# Recognition of a GIY-YIG nuclease family protein by a nanobody

The target is a bacterial GIY-YIG nuclease family protein.

Target sequence: MDGYYVYILASRRHGTLYVGVTNDLIRRVYEHREKLLKSFTSRHDVTRLVYFETFDDPLSAITREKQIKGWKRDYKVNIIEQSNPYWTDLYPTLV

Starting nanobody, numbered sequentially along the chain: ELQLVESGGGLVQAGGSLTVSCAASGFTFRLLSIGWSRQAPGKERELVAAINVLGITKYADTVKGRFTISRDNAKNTLYLQMNSLKPEDTAMYYCAKFRGGFLTEPDYWGQGTQVTVSG

The predicted pose of the binder on its target:
Amino acid sequence: MDGYYVYILASRRHGTLYVGVTNDLIRRVYEHREKLLKSFTSRHDVTRLVYFETFDDPLSAITREKQIKGWKRDYKVNIIEQSNPYWTDLYPTLV
Amino acid sequence: ELQLVESGGGLVQAGGSLTVSCAASGFTFRLLSIGWSRQAPGKERELVAAINVLGITKYADTVKGRFTISRDNAKNTLYLQMNSLKPEDTAMYYCAKFRGGFLTEPDYWGQGTQVTVSG
Repeated sequence: MDGYYVYILASRRHGTLYVGVTNDLIRRVYEHREKLLKSFTSRHDVTRLVYFETFDDPLSAITREKQIKGWKRDYKVNIIEQSNPYWTDLYPTLV
Repeated sequence: ELQLVESGGGLVQAGGSLTVSCAASGFTFRLLSIGWSRQAPGKERELVAAINVLGITKYADTVKGRFTISRDNAKNTLYLQMNSLKPEDTAMYYCAKFRGGFLTEPDYWGQGTQVTVSG
């Protein structure tokens, strides 16, 4: 329960990317998938969880989110593909 | 707070087998990408094996075919089965948590368990 997460959603393999941070990964991704957030992800169908990182403290997670948001797209694609080369939706394995 | 506690190390003869375990607490285990690194005296720590949330595994070339990583999410435990052990496998074995992908550096590890292979 006491965890913090930086995550990447994608619309599809090599599609539009969204980077976020949360203290409840499963609920936050559920909210994106159900379009409960009036946001960029709901307008662009960016709902596939393709990557996430885990942290013990919120400052580290927030700092990392800002770092990843500033990366060029190729760097984001690279960290996704290191451990998830086919951009498999991770959400079903977590629920 | 995340805690990783290794066990199962010991002295074994070359050609033998050994299983080391890592008990994890303080985080939801099924959400971790987790693995094993090792460090021999005077050498740099190196990745041995890792397993992610999808069950995808990665192995160092030096252990492929001999070592098997596995996880038991119900018991919050990571395992490394080591077969056909060689003297060069002698090292301190550390359970390690990866931030995310396997190319990221581990950001946590335990105190380690010593594996010594004689002969």

All structures and outcomes described here are computed predictions, and none has been measured.

Step 1. Once the binder has arginine in place of Gly100, in CDR3, the predicted interaction is severely undermined. The glycine only grazes target Tyr51, Phe52 and Glu53, and the variant cannot be placed reliably on the target. There may be no room here for a long, charged side chain. The starting design remains the parent.

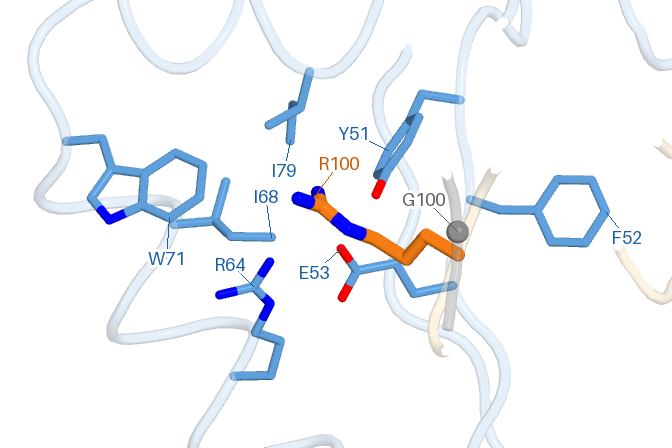
Arginine (orange) in place of Gly100 (gray), laid onto the parent's pose, with target residues including Tyr51, Phe52 and Glu53 in blue. Here and below, any dashes link polar atoms that lie close in one sampled model; the text goes by what most predictions agree on, which may be fewer bonds.

Step 2. The variant with histidine in place of Lys97, in CDR3, loses predicted binding strength against the parent. Lysine lies against target Thr54 and hydrogen-bonds to both its side chain and its backbone. Histidine keeps only the side-chain bond, probably for lack of reach, and binder Tyr108 loses its hold on target Asp56. Lysine stays.

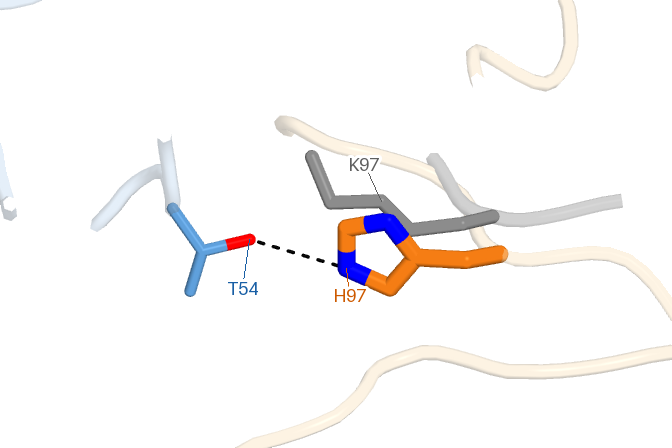
Histidine in place of Lys97, beside target Thr54.

Step 3. Benchmarked against the parent, the variant with tryptophan in place of Val53, in CDR2, ranks higher for predicted binding. Valine touches target Phe52 and Leu94, whereas tryptophan spreads across Tyr51, Phe52, Ser83 and Leu90. The broad indole ring seems to cover this largely nonpolar patch more fully. Binder Arg99 also gains a backbone hydrogen bond to target Thr54. This variant becomes the parent.

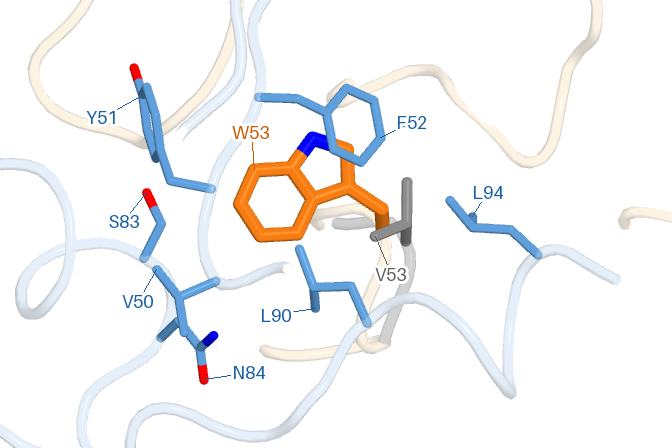
Tryptophan in place of Val53, among target Tyr51, Phe52, Ser83, Leu90 and Leu94.

Step 4. With lysine in place of Trp53, the modelled interaction is greatly weakened. No dependable pose emerges to succeed the one in which the indole rests on target Tyr51, Phe52 and Leu90. Burying a charge among these residues is probably costly, and tryptophan is retained.

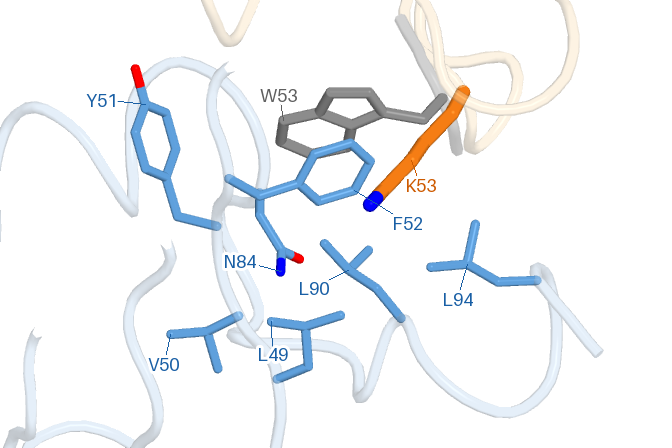
Lysine in place of Trp53, laid onto the parent's pose near target Tyr51, Phe52 and Leu90.

Step 5. The variant with proline in place of Gly101, in CDR3, loses computed strength against the parent. Glycine's backbone hydrogen bond to target Tyr51 gives way to packing against Tyr51 and Ser83. Binder Phe102 gains contacts, but binder Asn52 loses its hydrogen bond to the target's Ser83 backbone, and binder Trp53 leaves target Tyr51. In this parent the losses apparently outweigh the gains, and the change is dropped.

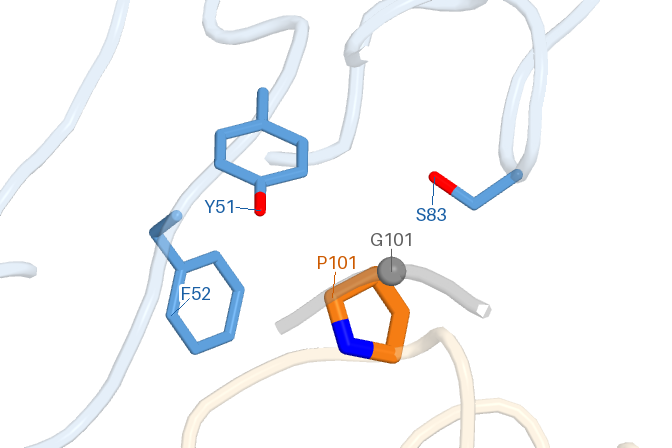
Proline in place of Gly101, with target Tyr51, Phe52 and Ser83.

Step 6. Compared with the parent, the variant with tryptophan in place of Phe27, in CDR1, ranks higher for modelled binding. Both rings lie against target Gly3, Tyr5 and Thr54, but tryptophan trades contact with Asp2 for Phe55. An aromatic neighbor plausibly suits the ring better than a carboxylate does. The change is carried forward.

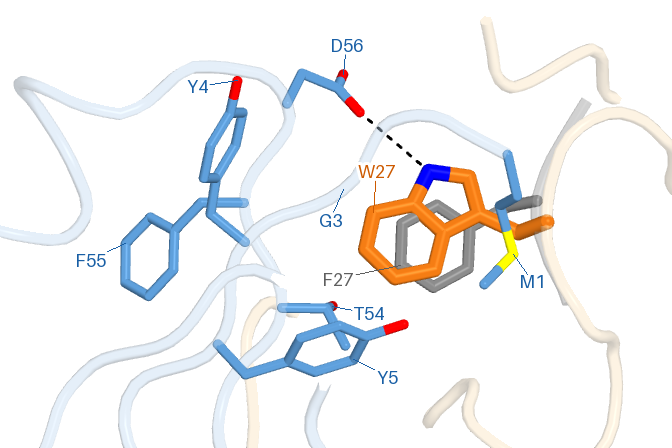
Tryptophan in place of Phe27, with target Gly3, Tyr5, Thr54 and Phe55.

Step 7. Once methionine stands in place of Tyr108, in CDR3, the predicted interaction is much as in the parent. By now the tyrosine only brushes target Asp56, and methionine does likewise, so little appears to be at stake in the exchange. The parent is kept.

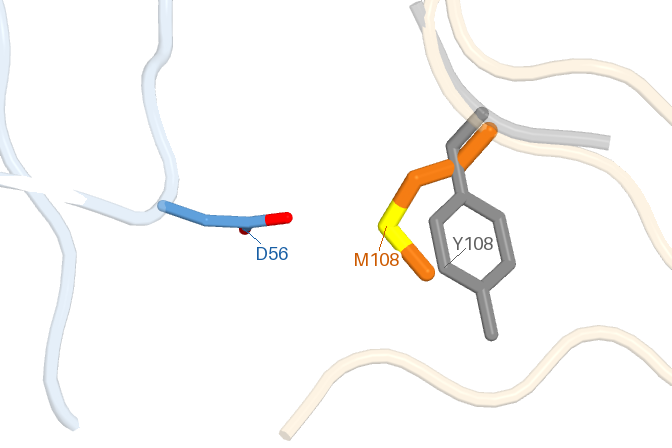
Methionine in place of Tyr108, near target Asp56.

Step 8. The variant with aspartate in place of Leu54, in CDR2, roughly keeps the parent's predicted strength. Leucine rests on target Asn84, Thr88 and Leu90, while aspartate meets Thr93. The surrounding contacts shift too: binder Trp53 gains a hydrogen bond to target Thr93 but leaves Tyr51, and binder Leu31 leaves target Phe52. Gains and losses seem to cancel, and leucine stays.

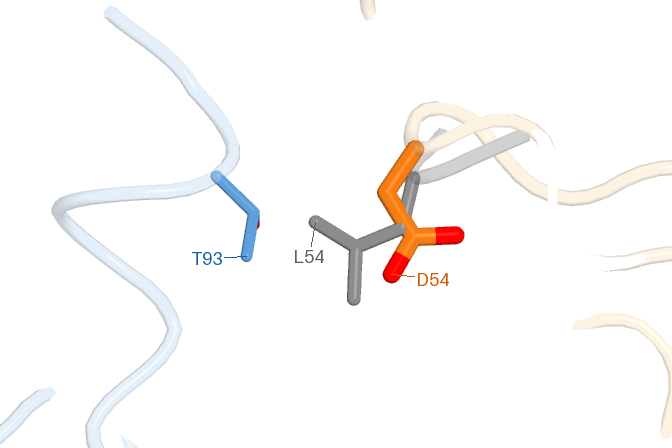
Aspartate in place of Leu54, beside target Thr93, with the parent laid onto the new pose.

Step 9. Set against the parent, the variant with leucine in place of Trp53 ranks lower for predicted binding. Leucine reaches target Phe52 and Thr93 but gives up Tyr51, Ser83 and Leu90, and binder Trp27 and Leu31 lose packing as well. Nonpolar character alone appears insufficient without the breadth of the indole, which is retained.

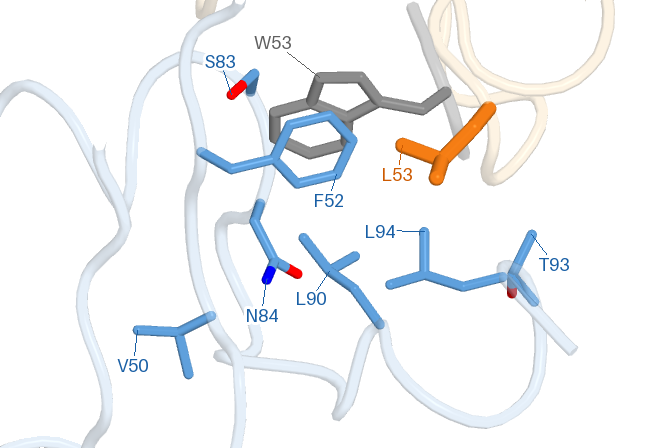
Leucine in place of Trp53, with target Phe52, Ser83, Leu90 and Thr93.

Step 10. With tyrosine in place of Gly101, the computed interaction is undermined. The ring settles against target Gln82 and Ser83, and binder Thr28 gains a hydrogen bond to target Asp2, but the backbone bond to target Tyr51 disappears. The new contacts presumably fail to repay that loss. The parent is unchanged.

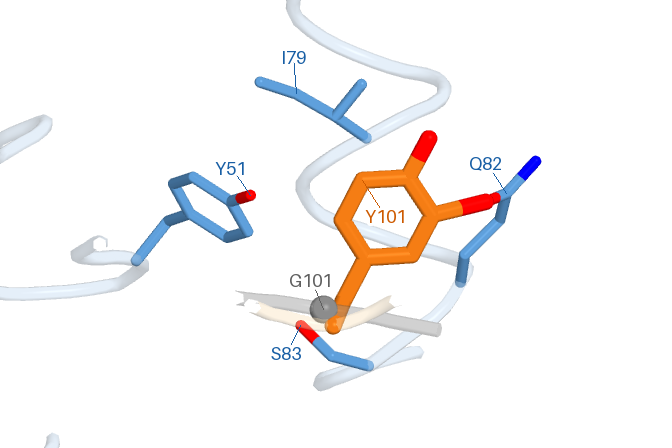
Tyrosine in place of Gly101, with target Tyr51, Ile79, Gln82 and Ser83.

Step 11. The variant with valine in place of Ile56, in CDR2, holds about the same modelled strength as the parent. Isoleucine leans on target Pro85, while the shorter valine only skims Ser83 and Pro85. This suggests that the contact contributes little. The change is not adopted.

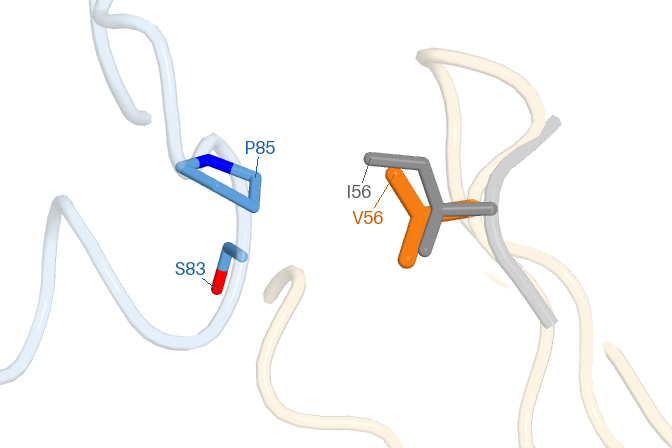
Valine in place of Ile56, near target Ser83 and Pro85.

Step 12. Benchmarked against the parent, the variant with glycine in place of Trp27 ranks lower for expected binding. Packing against target Gly3, Tyr5, Thr54 and Phe55 vanishes, leaving a faint touch on Asp2, and binder Arg99 loses a backbone hydrogen bond to target Thr54. The ring seems to anchor this side of the interface, and it stays.

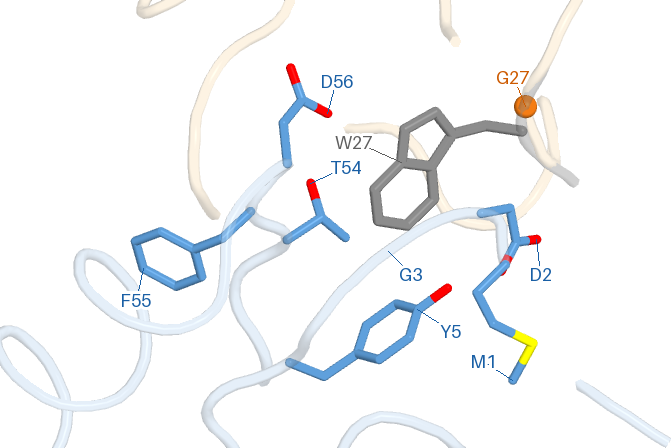
Glycine in place of Trp27, with target Asp2, Gly3, Tyr5, Thr54 and Phe55.

Step 13. Once CDR3 has glycine in place of Leu103 and histidine in place of Tyr108, the predicted interaction is strengthened. Histidine hydrogen-bonds to target Asp56, which tyrosine scarcely reaches in the parent. Glycine gives up leucine's contact with target Gln82, while binder Phe102 gains one with target Ser83. The new bond or a more pliable loop could be responsible, but the two changes cannot be credited separately. Both pass into the new parent.

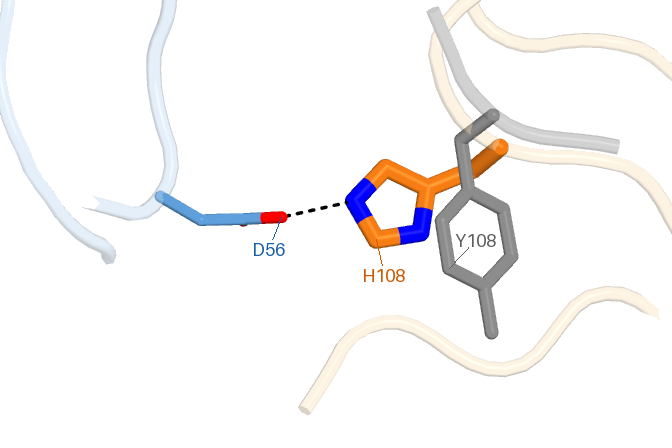
Histidine in place of Tyr108, beside target Asp56.

Step 14. The variant with glycine in place of Leu54 loses predicted strength against the parent. Of leucine's packing against target Asn84, Thr88 and Leu90, only a glancing contact with Leu90 remains, and binder Trp27 parts from target Phe55. Since aspartate is tolerated in step 8, the position seems to need a side chain that reaches the target, though not necessarily a nonpolar one. Leucine is kept.

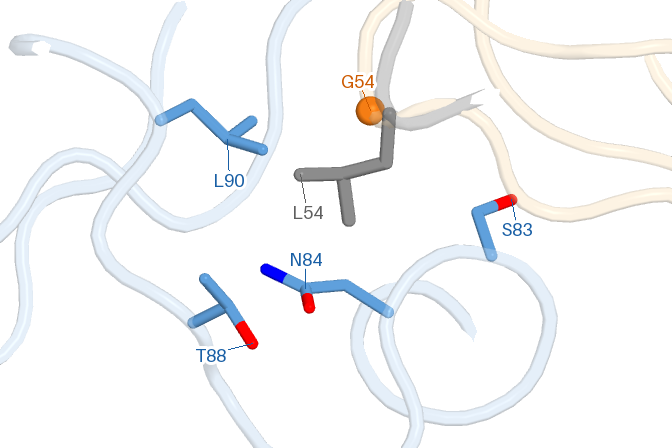
Glycine in place of Leu54, with target Ser83, Asn84, Thr88 and Leu90.

Step 15. Compared with the parent, the variant with tyrosine in place of Phe98, in CDR3, ranks about equally for computed binding. Either residue makes only marginal contact with target Thr54, and the added hydroxyl appears to find no partner on the target. Phenylalanine remains.

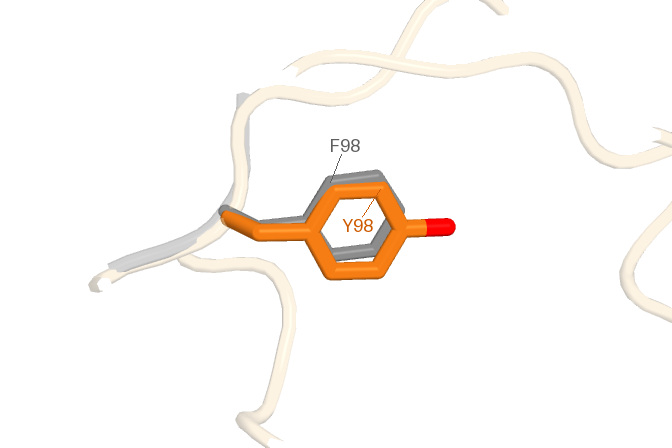
Tyrosine in place of Phe98, with no target residue close enough to be drawn.

Step 16. With leucine in place of Trp53, now in the current parent, the modelled interaction is again weakened. Leucine once more touches only target Phe52 and Thr93, and binder Trp27, Leu31 and Leu54 all lose packing. The recurrence suggests that the indole also helps seat the rest of CDR1 and CDR2. Tryptophan stays.

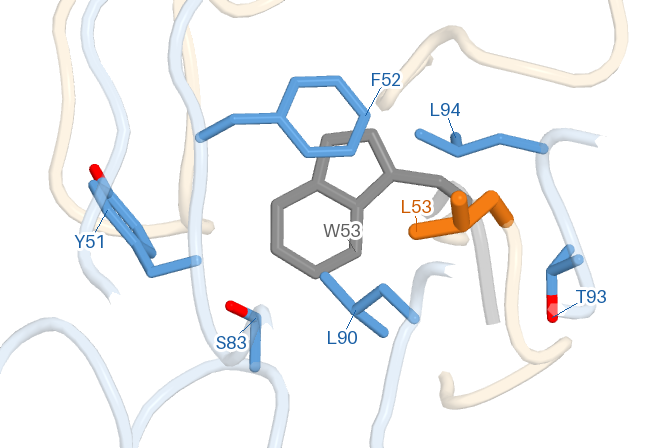
Leucine in place of Trp53, with target Tyr51, Phe52, Leu90 and Thr93.

Step 17. The variant with proline in place of Gly101 this time gains predicted strength over the parent. As in step 5, proline exchanges the backbone bond to target Tyr51 for packing against Tyr51 and Ser83. Now, however, hydrogen bonds form from binder Trp27 to target Tyr5, from binder Trp53 to the target's Phe52 backbone, and from the binder's Phe98 backbone to target Thr54, although some packing is lost elsewhere. The parent has since acquired Trp27, Gly103 and His108. The nearby glycine may let the loop accommodate a rigid proline, but no variant isolates that effect. The change is kept.

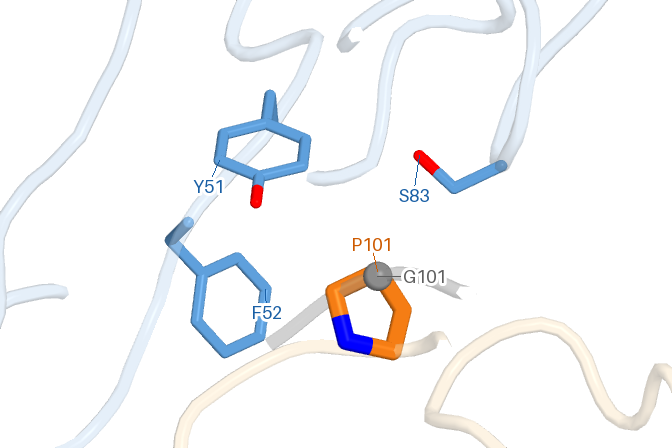
Proline in place of Gly101, beside target Tyr51, Phe52 and Ser83.

The design from step 17 is the best overall and ranks far above the start for predicted binding. It carries Trp27, Trp53, Pro101, Gly103 and His108.

Final sequence: ELQLVESGGGLVQAGGSLTVSCAASGWTFRLLSIGWSRQAPGKERELVAAINWLGITKYADTVKGRFTISRDNAKNTLYLQMNSLKPEDTAMYYCAKFRGPFGTEPDHWGQGTQVTVSG

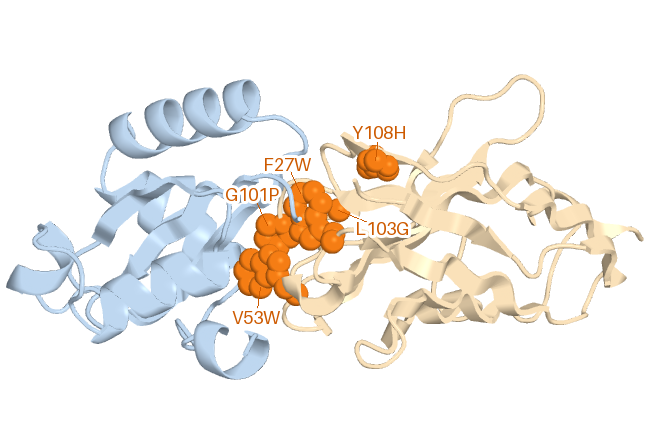
The final complex, with the target pale blue, the binder pale orange and the side chains that differ from the start as orange spheres.

Against this target, the predictions favor large aromatic side chains at binder positions 27 and 53: one tryptophan against target Gly3, Tyr5 and Thr54, the other across target Tyr51, Phe52 and Leu90. They also favor polar contacts from CDR3. Binder Lys97 bonds to target Thr54 and, in the final design, forms a salt bridge with Asp56, while the backbones of binder Phe98 and Arg99 engage the same threonine. Binder position 54 does best with a side chain that reaches the target. Histidine at 108 is favored together with glycine at 103, and proline at 101 is favored only in the design that already has these and Trp27.

The predictions disfavor arginine at binder position 100 and lysine at 53 most strongly. They also count against leucine at 53, glycine at 27 or 54, histidine at 97 and tyrosine at 101, whereas the conservative changes at binder positions 56 and 98 make little difference.